The target is an ACT domain-containing protein from Gudongella, and the sequence shown may be just one domain of it. The binder is an antibody Fv, made of a heavy and a light variable domain.

Target sequence: MTKTLHAMVKNGPESLMRITGLMKRRGCEVKSLRLELDEDSSMSTLVITLGANDDEMDNIIMQMRRFQDVFQLIEKYN

Starting design: VH: EVQLVESGGGLVQPGGSLRLSCATSGYTFTDYYIHWMRQAPGKGLEWVAGIDPEGGYTSHNQRFMDRFTISVDKSTSTAYMQMNSLRAEDTAVYYCARDSLPLTGTGTDGFDVWGQGTLVTVSS VL: DIQMTQSPSSLSASVGDRVTITCRASQDISKYLNWYQQKPGKAPKLLIYYASKLQSGVPSRFSGSGSGTDYTLTISSLQPEDFATYYCQQVYIGPFTFGQGTKVEIK

Backbone model:
Amino acid sequence: MTKTLHAMVKNGPESLMRITGLMKRRGCEVKSLRLELDEDSSMSTLVITLGANDDEMDNIIMQMRRFQDVFQLIEKYN
Amino acid sequence: EVQLVESGGGLVQPGGSLRLSCATSGYTFTDYYIHWMRQAPGKGLEWVAGIDPEGGYTSHNQRFMDRFTISVDKSTSTAYMQMNSLRAEDTAVYYCARDSLPLTGTGTDGFDVWGQGTLVTVSS
Amino acid sequence: DIQMTQSPSSLSASVGDRVTITCRASQDISKYLNWYQQKPGKAPKLLIYYASKLQSGVPSRFSGSGSGTDYTLTISSLQPEDFATYYCQQVYIGPFTFGQGTKVEIK
């Protein structure tokens, strides 16, 4: 399945390293990824589209929620 | 057989420090988060912190963040919790547990294997 | 932080009774909820993960249900070995908070 995730992340580049590191370790297909930094803050908007089966997707989302710097993770269908 | 064994607890005066250890065996150490929980005598469970043993990423209950830090030694498959500036209210049994949600592949969820705990007593 | 509230705080029941324990989260946790059993002097034991999935080796008399903010653990026919304290835990957003516990006493 394909799922697009939206999140607010603190320390955008550092959080991105953790998130992409997770995707690499799991062999997850990253179909698209966009990070937009706020000009004046440590907050960023992350939009990432992943390809995985249902069980793998659930595990990935759960792992992303465990990251302390990831906030307001919202799941959207493509 | 997956096993986690805590050690390093004991009696300490207020303001003191202790380092707890969580020795693991029977599984690939870097595939799963390790979490620390505590339980004060007669009280409920409280999550303290968790660590990704491969990347070293930690998450902390902000209530303890300045006083408790966690780390791992991959070569010995052991997690640590350094506890500083201890107070009477830190008296508790401290547990480590494996988060069965794997960092690689697919699996289950929940903290599926716990150590038996190590008692920390902070008193004058 | 997400607050987890269990009800009741304690209960007494007879062997063979159906026991239901509830857990309410202060916000939607999308079934990211675990149940644990803890006997005196022992470490907690995982019973249920993802609200309703039974951990390997756990007797089938234990079941979990719920969604959103409201979750339940059910013991369909209480046994003498089920004397314990039960905890829910959310793993939706850190810190991964536990409920305050429900003590089950068997008469």

The site is mostly helical and rich in arginine. Helices supply R18, R25, R26, D55, E56, N59, M62, Q63, R65 and R66, while F67, Q68 and D69 lie in a loop. Target residues have no prefix, and binder residues carry H: or L: for the heavy or light chain, numbered sequentially rather than by an antibody scheme.

All structures here are modeled, so every effect on binding is a prediction, not a measurement. Each mutant is built on and compared with the running best, initially the starting design.

## Mutant 1

H:L103R + L:Y92H is predicted to impair binding severely. H:L103 in CDR-H3 originally rests against R25 and Q63, and L:Y92 in CDR-L3 against R65. The mutant cannot be placed reliably on the target. An arginine beside R25 could cause charge repulsion, but either replacement may be responsible.

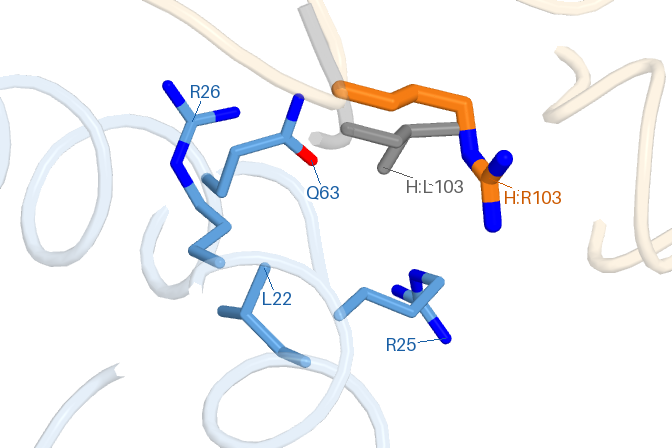
H:L103R is shown near L22, R25, R26 and Q63, with the old side chain gray, the new one orange and target residues blue. In every panel, a dashed line is a polar contact in that particular model; some don't hold up in repeat predictions, and the text doesn't count them.

## Mutant 2

With H:Y33L + H:T58I + H:L101S, predicted affinity falls sharply. H:Y33 and H:T58 only graze the target, whereas H:L101 in CDR-H3 lies against M62, Q63 and R66 and hydrogen-bonds to Q63 through its backbone. No dependable pose emerges. A small, polar serine plausibly gives up that packing, though the other replacements may contribute.

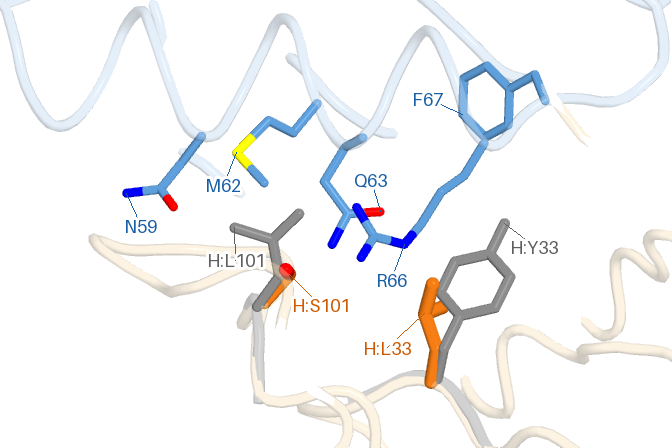
H:L101S and H:Y33L are overlaid on the earlier design's pose, near N59, M62, Q63, R66 and F67.

## Mutant 3

H:P102L + L:Y92W + L:I93V comes out far behind in the prediction. In the running best, the backbone of H:P102 hydrogen-bonds to R26, L:Y92 meets R65, and L:I93 has no lasting contact. The replacements could alter CDR-H3 shape or crowd R65, but the mutant's placement is too uncertain to tell.

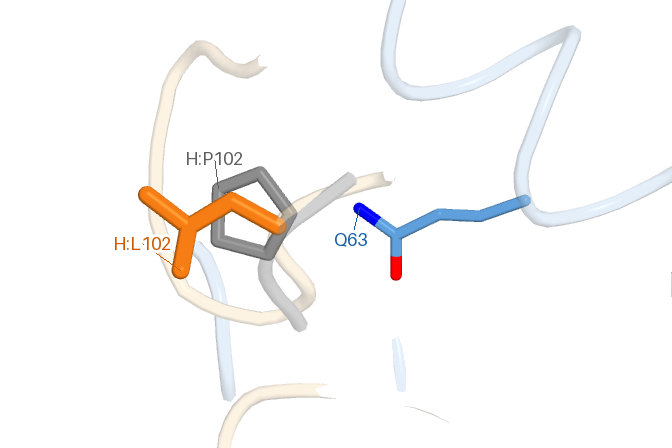
H:P102L is shown with target Q63.

## Mutant 4

The predicted effect of H:E54L + L:Y32I is strongly negative. H:E54 in CDR-H2 sits against R25, and L:Y32 in CDR-L1 covers M62 and R65. The mutant has no trustworthy pose. Losing a negative charge near arginine, a broad aromatic surface, or both could account for the result.

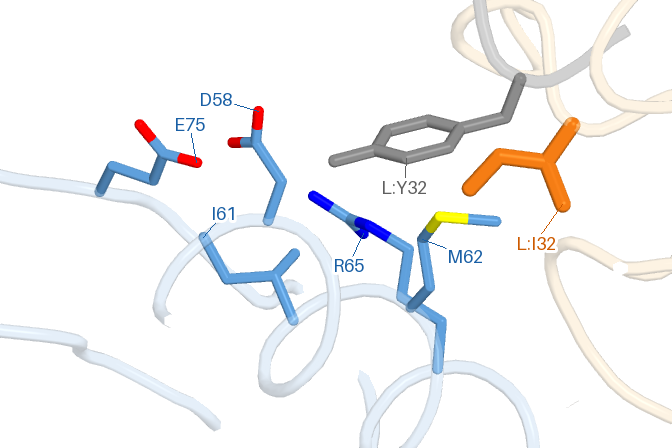
L:Y32I is shown among D58, I61, M62, R65 and E75.

## Mutant 5

H:L101W alone is predicted to impair binding greatly. Leucine fits against M62, Q63 and R66, while the tryptophan version finds no convincing placement. The likely reading is that this spot has too little room for a double ring: more hydrophobic surface is useful only if it fits.

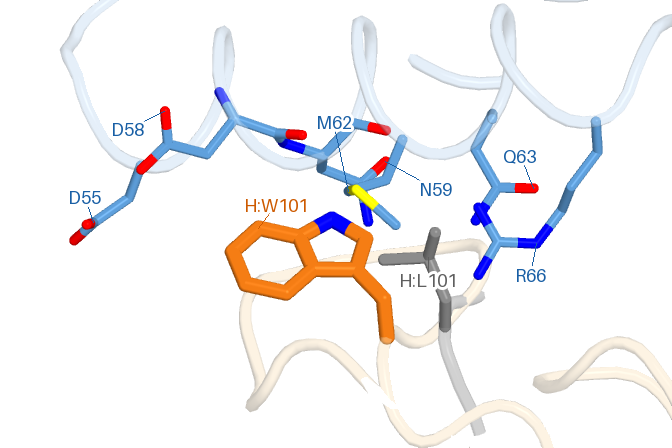
H:L101W is shown with nearby target residues, including M62, Q63 and R66.

## Mutant 6

H:T30A leaves predicted affinity about the same, and the running best stays. Both threonine and alanine at this CDR-H1 position only brush R25, suggesting that the threonine hydroxyl contributes little.

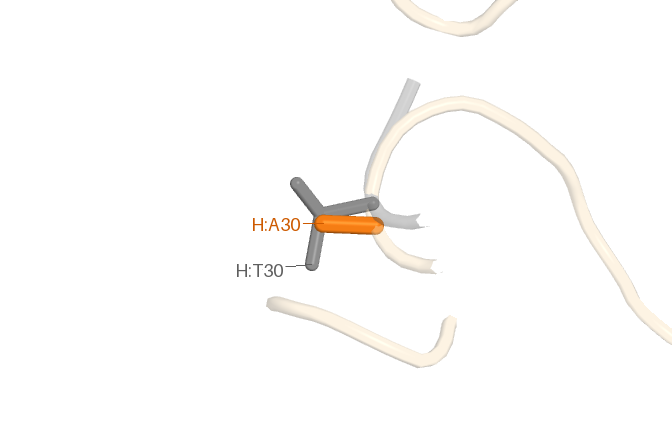
H:T30A is shown with no target residue close enough to draw.

## Mutant 7

Predicted affinity falls steeply with H:D99I. The CDR-H3 aspartate forms a salt bridge with R66, which isoleucine cannot make, and no reliable complex is modeled. Because this replacement stands alone, it supports the inference that pairing the charge of R66 here matters.

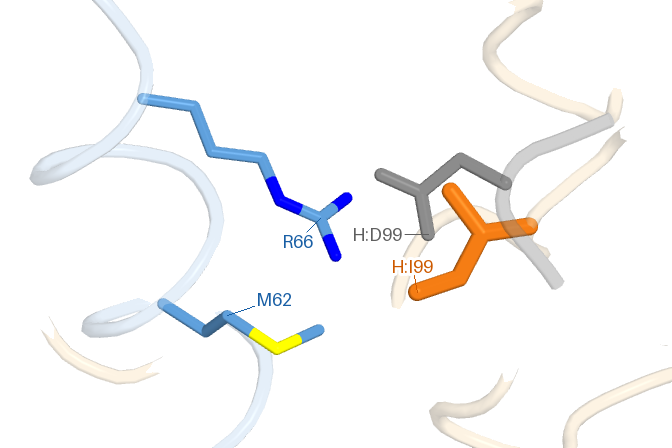
H:D99I is shown beside M62 and R66.

## Mutant 8

H:Y33V + H:D99L + L:F96L lands far behind in the prediction. The salt-bridging aspartate is again removed, along with the L:F96 ring that leans on R66 and the lightly touching H:Y33 ring. The new contacts are uncertain. The result agrees with H:D99I but cannot assign a cost to either ring.

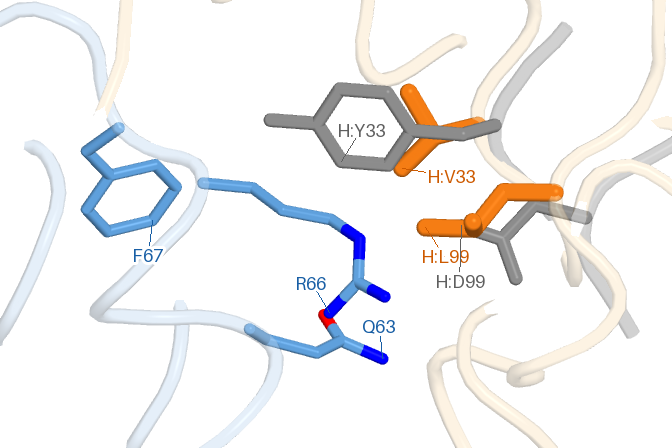
H:D99L and H:Y33V are shown with Q63, R66 and F67.

## Mutant 9

For H:L101I + H:T104D, the predicted effect is negative. These CDR-H3 positions originally contact the M62, Q63 and R66 patch and R25, respectively, and the mutant has no clear pose. Isoleucine branches closer to the backbone than leucine and may fit less well, although the new aspartate could also carry the cost.

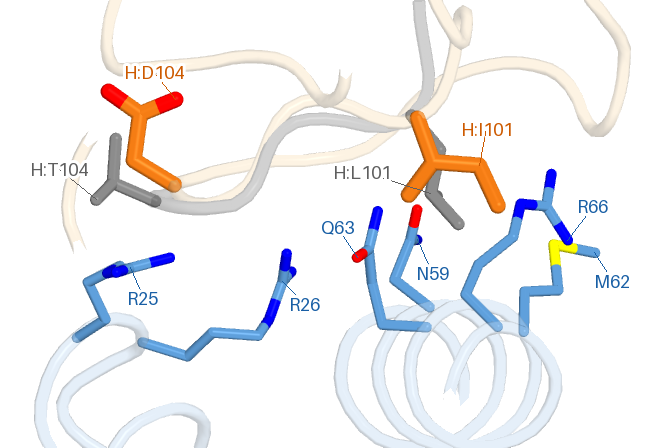
H:L101I and H:T104D are shown with R25, R26, N59, M62, Q63 and R66.

## Mutant 10

H:Y57R + L:Y92D is predicted to impair binding heavily. H:Y57 in CDR-H2 lies against R18 and hydrogen-bonds to the Q68 backbone, while L:Y92 contacts R65. With no secure pose to inspect, one can only infer that the new arginine may repel R18, or that aspartate substitutes poorly for a ring. The starting design remains the running best.

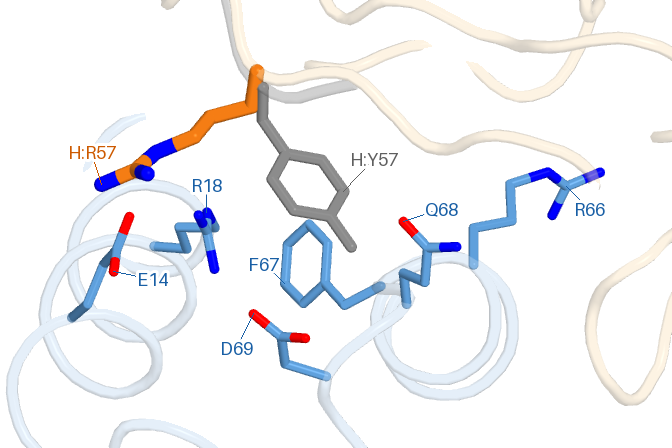
H:Y57R is overlaid on the earlier design's pose, near E14, R18, R66, F67, Q68 and D69.

## Mutant 11

With H:T30G + L:V91M, predicted affinity rises sharply. Glycine gives up the faint contact of H:T30 with R25. In CDR-L3, valine grazes only R66, whereas methionine grazes R65 too, and elsewhere H:Y33 now settles against R66. The longer, flexible side chain may help enclose that arginine, but these modest changes do not fully explain the gain, and neither replacement is isolated. Both carry forward in the new running best.

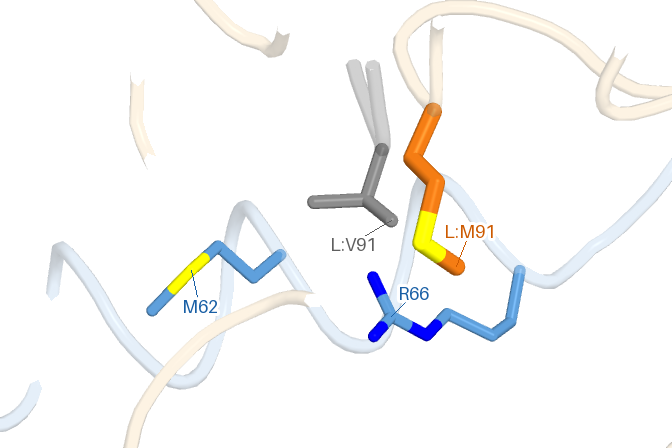
L:V91M is shown beside M62 and R66.

## Mutant 12

H:T106L is predicted to improve binding. In the running best, this CDR-H3 threonine rests on N59; leucine reaches D55 and E56 as well. L:M91 also comes to lie firmly against R66. Even polar and charged residues have nonpolar carbons, and leucine probably covers more of them along this helix. The replacement is kept.

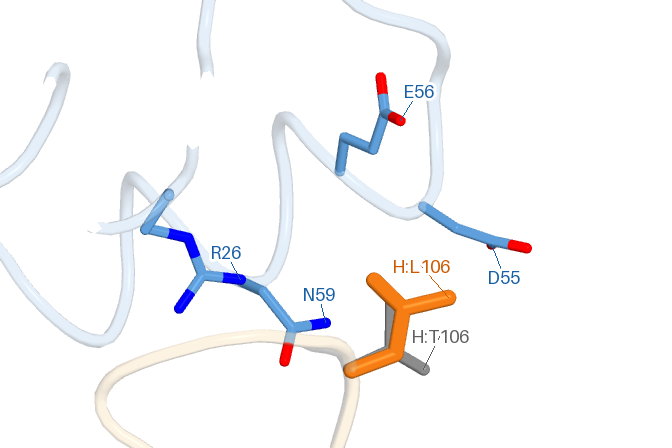
H:T106L is shown with R26, D55, E56 and N59.

## Mutant 13

H:D52Y + H:P102E + H:L106H has a strongly negative predicted effect. In CDR-H2, the H:D52 salt bridge to R25 gives way to a glancing tyrosine contact. The backbone at H:102 bonds to N59 instead of R26 and Q63, and H:H106 hydrogen-bonds to and rests on D55 but leaves E56 and N59. H:L103 also loses its packing against R25. New hydrogen bonds elsewhere apparently cannot offset the loosened hold on R25 and R26, though no single replacement can be blamed.

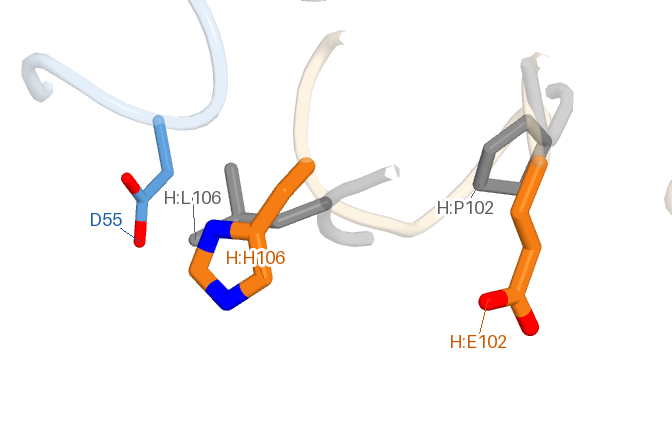
H:L106H and H:P102E are shown with D55, with the old binder overlaid on the new pose.

## Mutant 14

L:Q55E + L:Y92L comes out behind in the prediction. Position L:55 in CDR-L2 has no persistent target contact before or after, while leucine at L:92 still meets R65. Suspicion falls on the lost tyrosine because it is at the interface, but this pair cannot settle the matter.

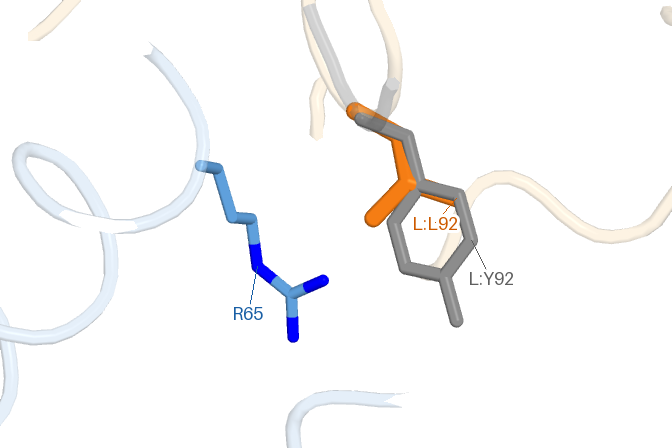
L:Y92L is shown beside R65.

## Mutant 15

Predicted affinity falls a long way with H:Y57H + L:F96L. Histidine keeps the R18 contact and adds F67, while leucine loses the light touch that L:F96 has on R65 and R66. Elsewhere, H:Y33 stops packing against R66, and backbone hydrogen bonds from H:P102 to Q63 and H:L103 to R26 disappear. The pair seems to unsettle the wider interface, outweighing the added contact.

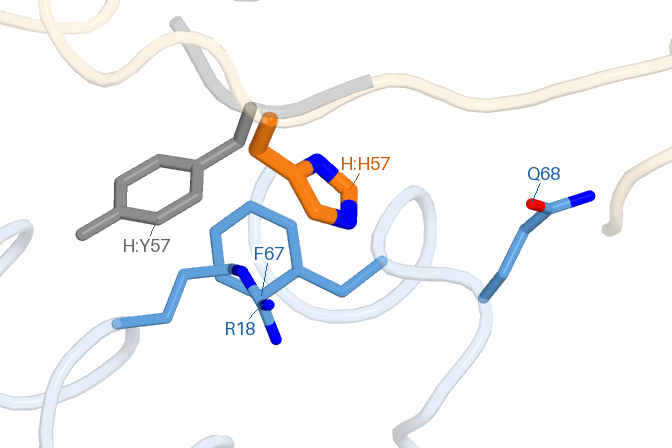
H:Y57H is shown with R18, F67 and Q68.

## Mutant 16

On its own, L:Y92L is predicted to impair binding. Both side chains lie against R65, so the contact partner alone does not explain the loss. Tyrosine's flat ring and hydroxyl may suit arginine better than leucine's branched chain does. This replacement could thus account for mutant 14 without any contribution from L:Q55E.

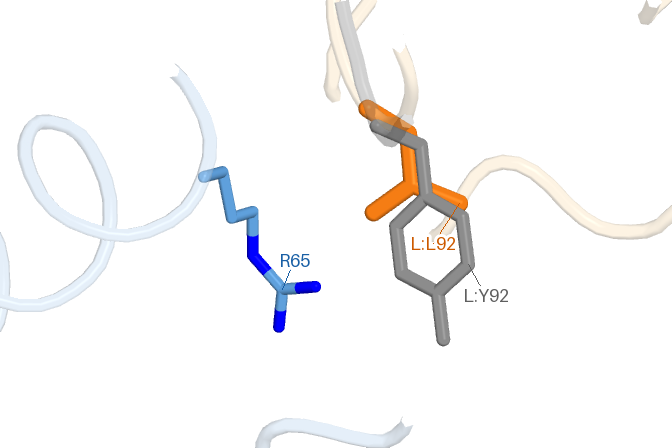
L:Y92L is shown with target R65.

## Mutant 17

H:P102H + H:D109A + H:G110A, all in CDR-H3, comes out ahead in the prediction. Histidine keeps the backbone hydrogen bond to R26 but not that to Q63. H:A109 only skims M62 and R66, giving up aspartate's packing and salt bridge, and H:A110 loses glycine's faint R66 contact.

Elsewhere, the H:G30 backbone gains a hydrogen bond to R25, while H:L101 loses its N59 contact and its bond to Q63, and L:Y32 no longer rests on R65. These changes, mostly losses, do not explain the gain. A more favorable loop shape is one possibility. All three replacements are kept together.

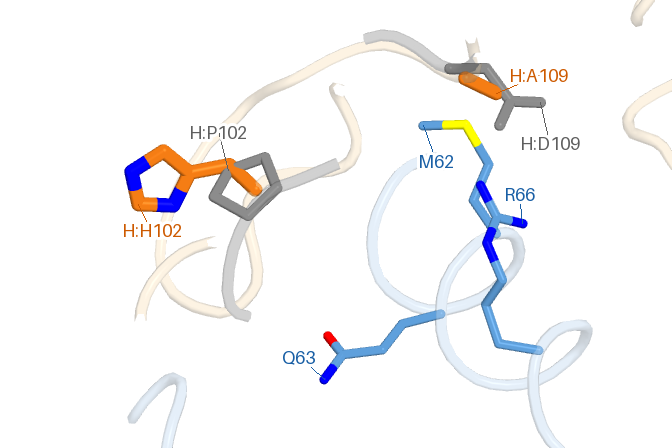
H:P102H and H:D109A are shown with M62, Q63 and R66.

## The resulting design

The overall best is mutant 17, which carries H:T30G + H:P102H + H:T106L + H:D109A + H:G110A + L:V91M. It is far ahead of the starting design in the prediction, and its interface is modeled with confidence.

Final design: VH: EVQLVESGGGLVQPGGSLRLSCATSGYTFGDYYIHWMRQAPGKGLEWVAGIDPEGGYTSHNQRFMDRFTISVDKSTSTAYMQMNSLRAEDTAVYYCARDSLHLTGLGTAAFDVWGQGTLVTVSS VL: DIQMTQSPSSLSASVGDRVTITCRASQDISKYLNWYQQKPGKAPKLLIYYASKLQSGVPSRFSGSGSGTDYTLTISSLQPEDFATYYCQQMYIGPFTFGQGTKVEIK

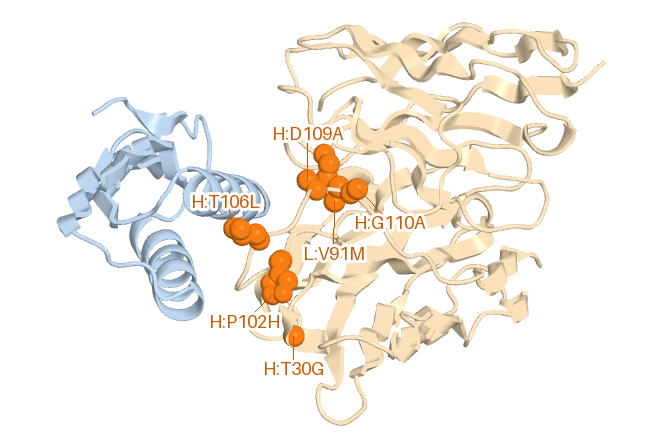
The whole final complex is shown with the target pale blue, the binder pale orange and side chains that differ from the start as orange spheres.

## What this target wants

The predictions favor a binder that meets the site's arginines with well-placed acids and aromatic rings. The clearest case for an acid is H:D99 opposite R66, an arginine also flanked by H:Y33, L:M91 and L:F96. H:D52 and H:E54 near R25, H:Y57 on R18 and L:Y32 on M62 look worth keeping, although their evidence comes from combined replacements. At L:92, tyrosine is favored over leucine against R65.

Along the helix, the predictions favor leucine at H:101 against M62, Q63 and R66, and at H:106 against D55, E56 and N59. Between them, H:L103 meets R25 and Q63, and the CDR-H3 backbone hydrogen-bonds to R26. Glycine at H:30 and methionine at L:91 are favored as a pair, as is histidine at H:102 together with alanines at H:109 and H:110, so not every salt bridge appears necessary.

The predictions argue against a hydrophobic residue at H:99, a bulky ring at H:101 and, less certainly, new arginines facing the target's own or wholesale removal of the aromatic rings around them.